# A nanobody against UPF0235 protein CL676_08670

A lysine just after the opening methionine sits in a strand of the bacterial UPF0235 protein CL676_08670, the target here. Around it lie a helix end, short loops and the tail of the chain, together forming the site for a nanobody. All structures and outcomes below were computed, and none was measured in an assay.

Target sequence: MKKVKVQVKPNSKHESVELGPSGEYLVRVNAPPVEGKANERVQALLAKHFGVAKSRVRLKTGGKSKLKIFEIDLE

Starting nanobody: EVQLVESGGGLVQAGGSLGLSCSASGLTFDLTYLGWYRQAPGKQREFVARISRGGRTNYADTVKGRFTISRDNAKNTVYLQMNSLKPEDTAVYYCSSFTIDDSDYWGQGTLVTVSS

Modelled complex:
């Protein structure tokens, strides 16, 4: 399982996944900062970025915070 | 320190072929996933292909059937064979390495231009 640190920017007009200089991913989502909705968009964008099914991307920690850890199954 | 160095980029006509390679140093290849991403002007970087330590491959739908990823663990090298190239394939291509630990590594990129 690969772990990625994600900073989430909700309410963004343009969705994106960018790797920051400290190794964190900055993920912009077009979803409100209601935690469940933004996290679901982050899951989808990370799955696309890593080329895996969405079910292989799971929120591990930080469900309410903007800095989150997701696990990615790359197998 | 981990270093990824791409080579093989250049100008090619639509319908043509080009092979990219990426040399990796400072990694234990037995523990890493190797891949290729690309970034066209004005667009975000997108996944192209990945090969696991065990040789299992994954491709973006846009390149399936045209691109082939392979690796040579003895040479610490990953390859991307690109066939039937289209102008849409024009991008800077980046070699990537993802370890089980949280470290991600990227090369500097090599430009591929496909002319119509």
């Amino acid at each position: 399982m690969k772990k990625v640190k994600v900073q989430v920017k909700p309410n963004s007009k343009h969705e994106s996944v960018e790797l920051g200089p400290s190794g964190e991913y900055l993920v912009r989502v077009n979803a409100p900062p209601v935690e469940g909705k933004a996290n679901e968009r982050v899951q989808a964008l990370l799955a696309k970025h890593f080329g895996v099914a969405k079910s292989r991307v799971r929120l591990k920690t930080g469900g309410k915070s903007k800095l989150k850890i997701f696990e990615i199954d790359l197998e | 320190e981990v270093q990824l160095v791409e080579s093989g980029g250049g100008l090619v006509q639509a319908g043509g072929s080009l092979g990219l390679s990426c040399s990796a140093s400072g990694l234990t290849f037995d523990l890493t996933y190797l891949g290729w991403y690309r970034q066209a002007p004005g667009k975000q970087r997108e996944f192209v292909a990945r090969i696991s330590r065990g040789g299992r491959t994954n491709y973006a739908d846009t390149v399936k059937g045209r691109f082939t990823i392979s690796r040579d663990n003895a040479k610490n090298t990953v390859y991307l064979q690109m066939n039937s190239l289209k102008p849409e394939d024009t991008a800077v291509y980046y070699c990537s390495s993802f370890t089980i630990d949280d470290s991600d590594y990227w090369g500097q990129g090599t430009l591929v231009t496909v002319s119509s």

Numbering is sequential along each chain, not by an antibody scheme. Mutations are always in the nanobody, and each mutant was compared with the reference, the best design up to that point.

At the start, nanobody Y33, R50 and R56 met the target's tail, L74 and E75. Framework residues Y37 and F47 covered target H49 to G51, while CDR3 lay along target K2 and K3.

## The target's tail and helix end

N58D+F98W+D101E sharply lowered predicted affinity. The mutant could not be placed reliably, so its contacts are unknown. Nanobody F98 had rested against target K2, F50 and L74, while N58 and D101 only grazed the target. Tryptophan may have been too bulky there, though it was not tested alone.

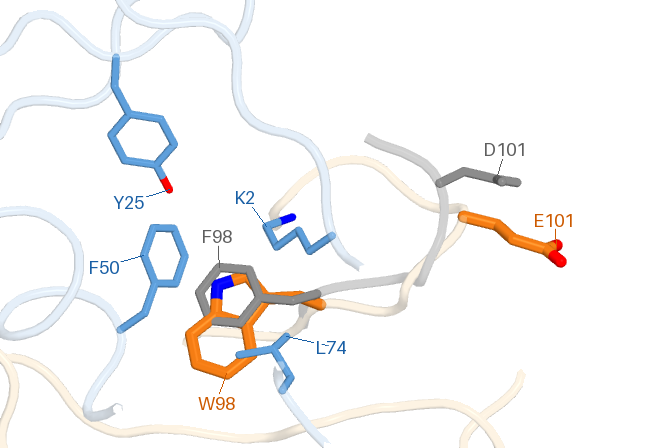
F98W and D101E near target K2, Y25, F50 and L74, with old side chains gray, new ones orange and target residues blue. Dashes in these pictures mark polar contacts in a single prediction; the text goes by what most predictions agree on, which may be fewer bonds.

With Y33Q+D102E+S103T, predicted affinity fell. Glutamine preserved the tyrosine's contact with target L74 and hydrogen bond to E75. E102 traded target K3 for a salt bridge to K5, and T103, like the serine, found no lasting partner. These contacts do not clearly explain the loss.

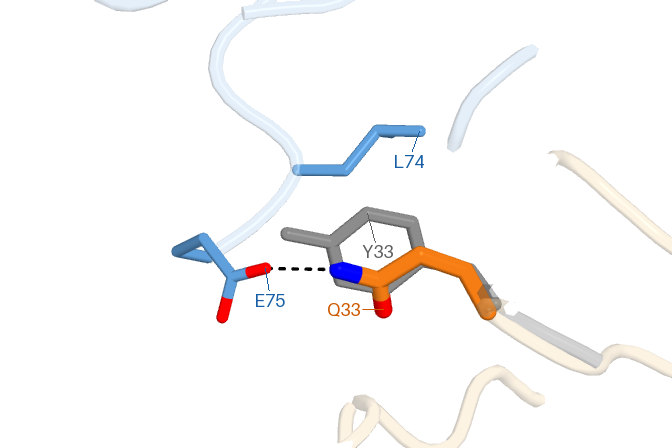
Y33Q beside target L74 and E75.

Predicted affinity also fell for Y33S+R50L+F98Y. Y98 kept the phenylalanine's partners, but S33 scarcely reached the target's tail, and L50 lacked the arginine's hydrogen bonds to the backbone of target F50 and G51. New contacts, including a salt bridge from nanobody R53 to target E75, apparently did not compensate.

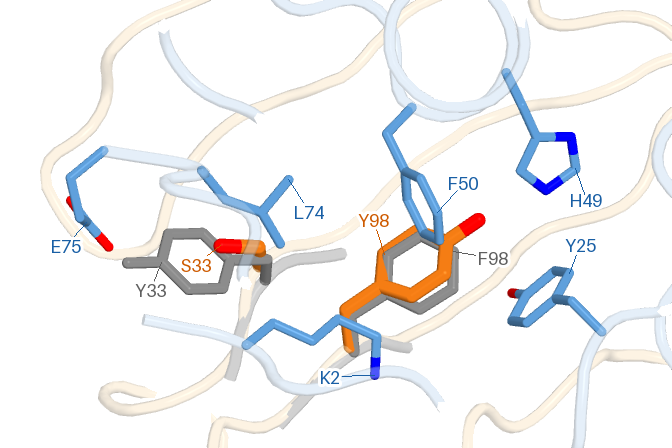
F98Y and Y33S with target K2, F50, L74 and E75.

R50S+S103I+D104S brought a steep fall in predicted affinity. No dependable pose emerged. Serine is probably too short to replace either nanobody R50 at the helix end or D104, which had formed a salt bridge with target K2 and a hydrogen bond with Y25.

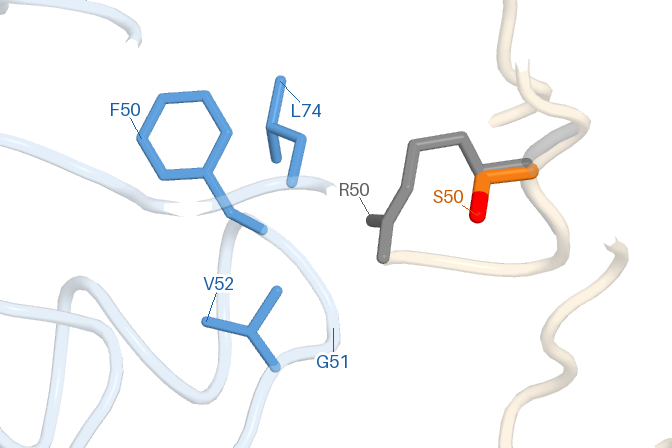
R50S, laid onto the earlier design's pose, near target F50, G51, V52 and L74.

For Y33K+R50L+N58T, predicted affinity dropped steeply. The binding pose was again uncertain. Both nanobody side chains lying against target L74 had been replaced, and leucine cannot donate arginine's hydrogen bonds. R50L had appeared earlier in a mutant that kept a pose, so it was probably not the whole cause.

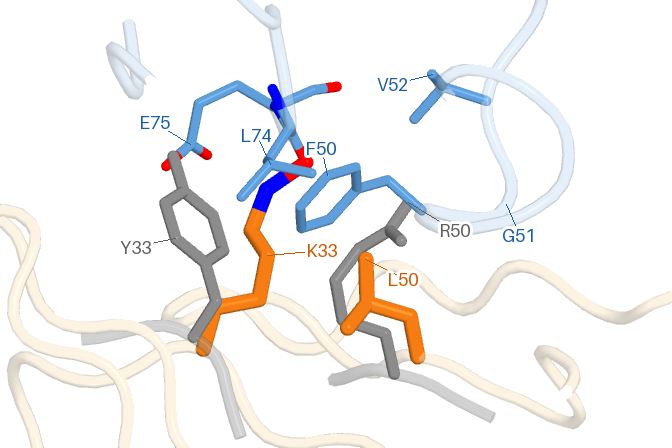
Y33K and R50L near target F50, G51, L74 and E75.

Y33R+F98M lowered predicted affinity. R33 stayed against target L74 and turned the hydrogen bond with E75 into a salt bridge. M98 retained target F50 but lost K2 and L74, which may have outweighed the new charge pair.

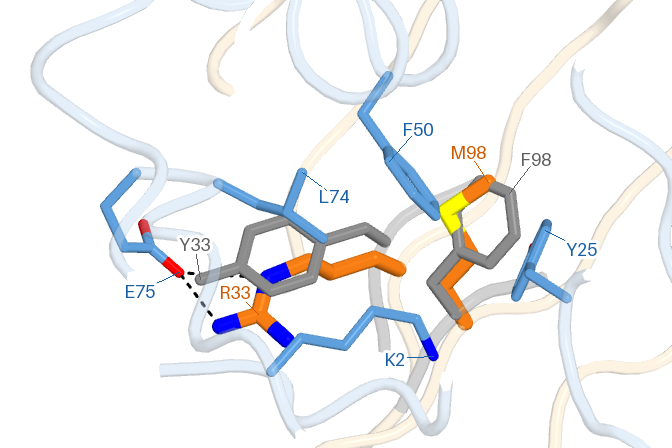
F98M and Y33R with target K2, F50, L74 and E75.

## CDR3, CDR2 and the two ends of the target chain

F98I+T99G raised predicted affinity. I98 gave up target L74 but held K2 and F50. Where threonine had only brushed target K2, the backbone of G99 now hydrogen-bonded to it, perhaps because glycine allowed the loop to adjust. Elsewhere, nanobody R50 gained a bond to the target's L74 backbone, D104 settled against Y25 and W106 against H49, while Q44 lost its bond to V17. Both mutations were carried into the new reference.

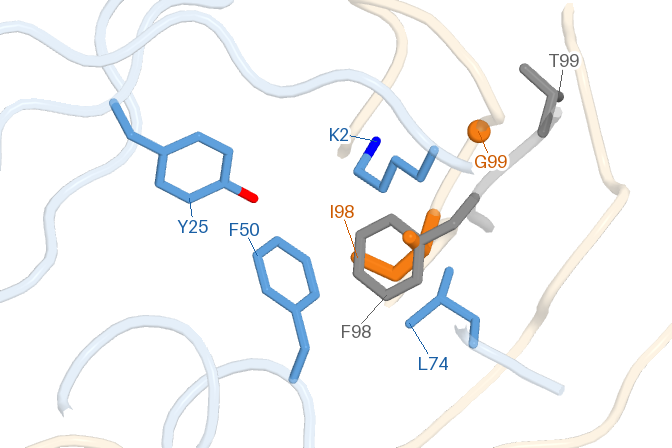
F98I and T99G with target K2, Y25, F50 and L74.

Predicted affinity fell sharply with R50Q+R56G+D102L. The complex could not be modelled with confidence. In the reference, nanobody R50 bonded to the backbone of target F50 and L74, R56 formed a salt bridge with E75, and D102 formed one with K5. Removing these charges together probably cost too much polar anchoring.

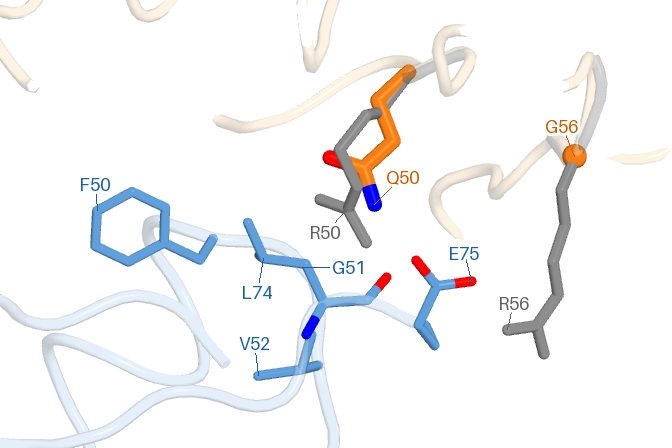
R50Q and R56G, laid onto the earlier design's pose, near target F50, L74 and E75.

With F29S+I100L+S103R, predicted affinity rose. Nanobody position 29 had no stable contact before or after. L100 lay against target K2, replacing the isoleucine's backbone hydrogen bond with K3. Unlike the short serine, R103 reached a target loop, bonding to the P21 backbone and resting on G23. That extra foothold plausibly helped, although it was not isolated. This mutant became the reference, with all three mutations kept.

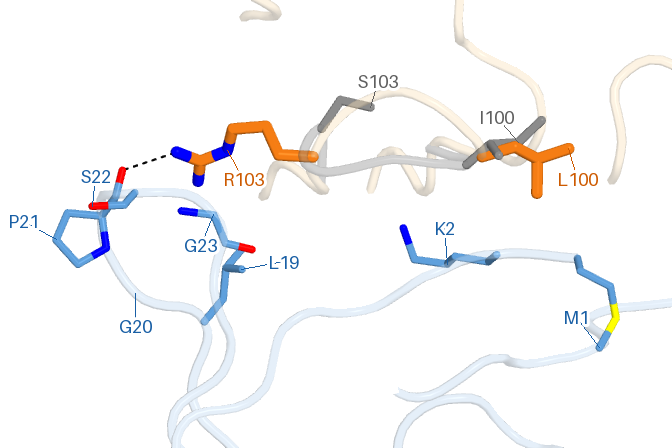
I100L and S103R with target K2 and the L19 to G23 stretch.

## The target's P21 loop and its neighbours

R103M+D104L cut predicted affinity sharply. No trustworthy pose remained. Neither hydrophobic side chain could supply the polar bonds that nanobody R103 had made to target P21, or D104 to K2 and Y25.

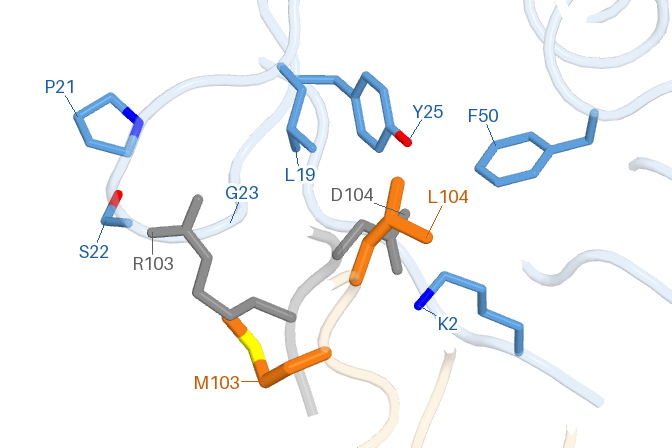
D104L and R103M near target K2, P21, G23 and Y25.

A large fall in predicted affinity followed Y33F+R103L. F33 still touched target L74 but, lacking a hydroxyl, lost the hydrogen bond to E75. L103 let go of target P21 and G23. Either loss could have contributed, suggesting that nonpolar bulk was a poor substitute for hydrogen bonding.

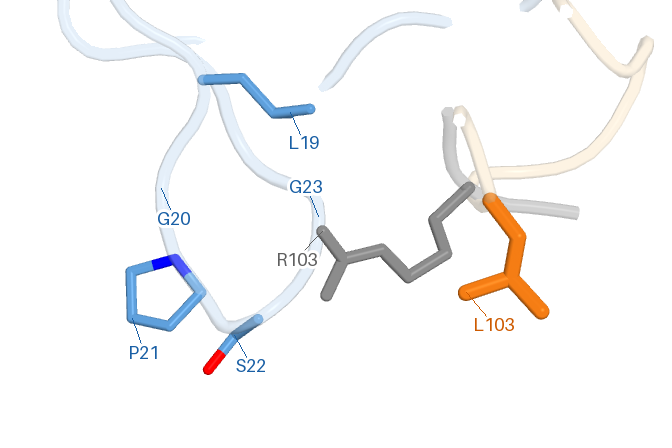
R103L beside target L19 to G23.

Y33H+G99T reduced predicted affinity. Histidine kept both contacts with the target's tail, whereas T99 lost the backbone bond to target K2. Nanobody D102 picked up K2 and K3, but I98 lost F50, L100 lost K2 and R103 lost its bond to P21, a pattern suggesting that CDR3 had shifted.

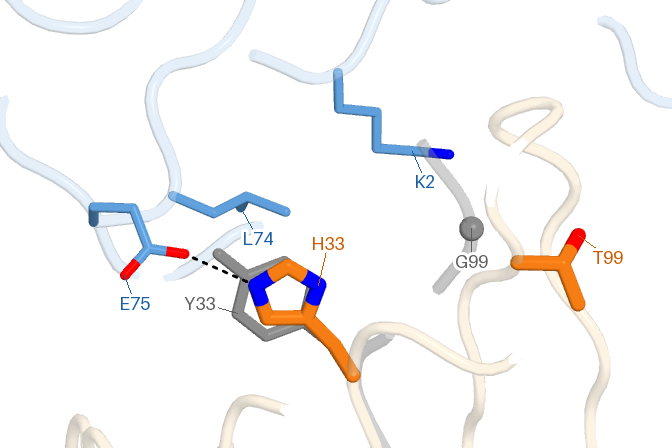
Y33H and G99T with target K2, L74 and E75.

## Around target K2 and F50

Predicted affinity declined for R56A+I98V+Y105D. V98 kept target K2 and F50, and nanobody Y105 had only skimmed L19 before aspartate withdrew from it. The clearest loss was at nanobody position 56, where alanine could not reach target E75 as arginine had.

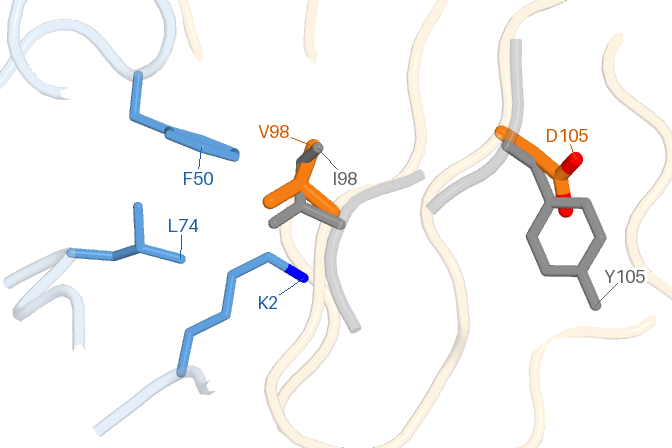
I98V and Y105D with target K2, F50 and L74.

R56T+I98Q sent predicted affinity far down. T56 hardly reached target E75, and Q98 kept F50 but lost K2. Nanobody R103 and D104 also stopped resting against target G23 and Y25. A polar amide may suit the surface of target F50 poorly, though its effect cannot be separated from the loss of R56.

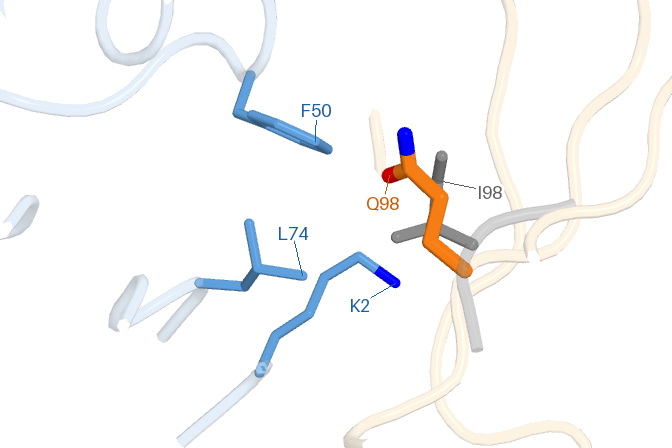
I98Q with target K2, F50 and L74.

For G99T+R103S, predicted affinity fell. This time T99 kept the backbone bond to target K2, so that bond did not require glycine. S103 lost target P21 and G23, making the missing arginine the more visible explanation.

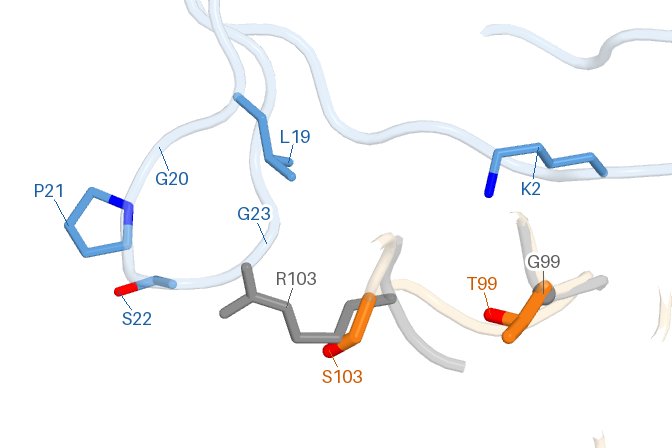
R103S and G99T with target K2, P21 and G23.

I98S+D104W caused a large drop in predicted affinity. S98 hydrogen-bonded to target K2 but left F50. W104 lay against target K2, F50 and L74, at the cost of the aspartate's salt bridge and its bond to Y25. Nanobody L100 and R103 lost their contacts too, so the bulky ring may have displaced the loop.

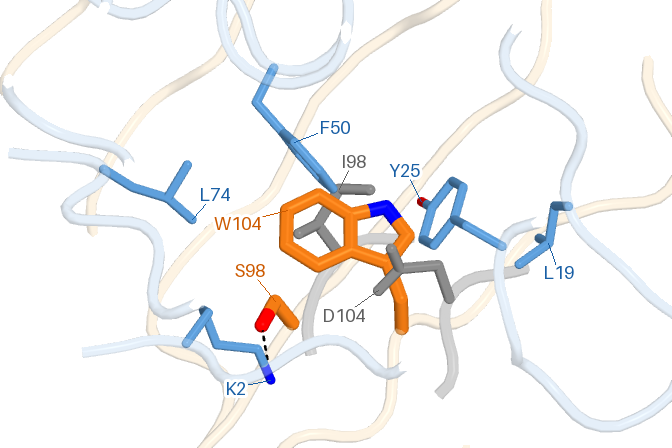
D104W and I98S with target K2, Y25, F50 and L74.

## What the target wants

The best design carried F29S+F98I+T99G+I100L+S103R. Its predicted affinity was far above that of the start, and its interface was modelled with confidence.

Final nanobody: EVQLVESGGGLVQAGGSLGLSCSASGLTSDLTYLGWYRQAPGKQREFVARISRGGRTNYADTVKGRFTISRDNAKNTVYLQMNSLKPEDTAVYYCSSIGLDDRDYWGQGTLVTVSS

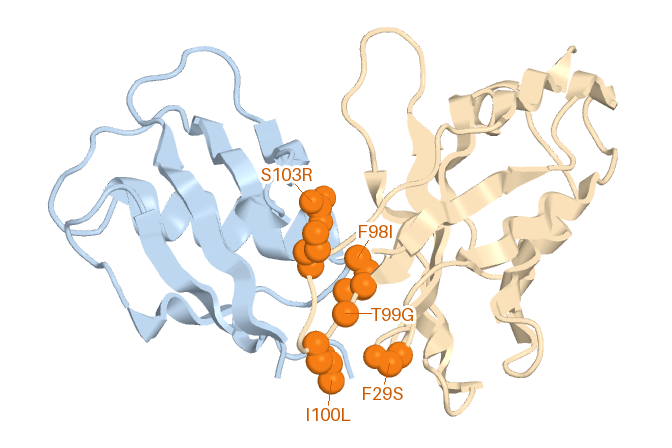
The final complex, with the target pale blue, the nanobody pale orange and side chains differing from the start as orange spheres.

Because mutations always came in groups, preferences at single positions are inferences. Around target K2, the predictions favor a hydrophobic isoleucine at nanobody position 98 that also touches F50, followed by G99 and L100. They favor an acidic D104 to pair with target K2 and Y25, and a long hydrogen-bond donor, R103, to reach the P21 backbone.

At the target's tail, the predictions favor nanobody Y33, with its ring against L74 and its hydroxyl toward E75. They also favor R50 and R56, whose long side chains reach the backbone of target F50, L74 and E75. Nanobody Y37, F47 and W106 covered target H49 to G51 and L19, and Q44 bonded to E15, but none of these was varied.

The changes to avoid, on these predictions, are short or nonpolar replacements for those arginines, loss of the acid at 104, and small or polar side chains at 98. New contacts, even salt bridges, did not raise predicted affinity in mutants that also gave up these anchors.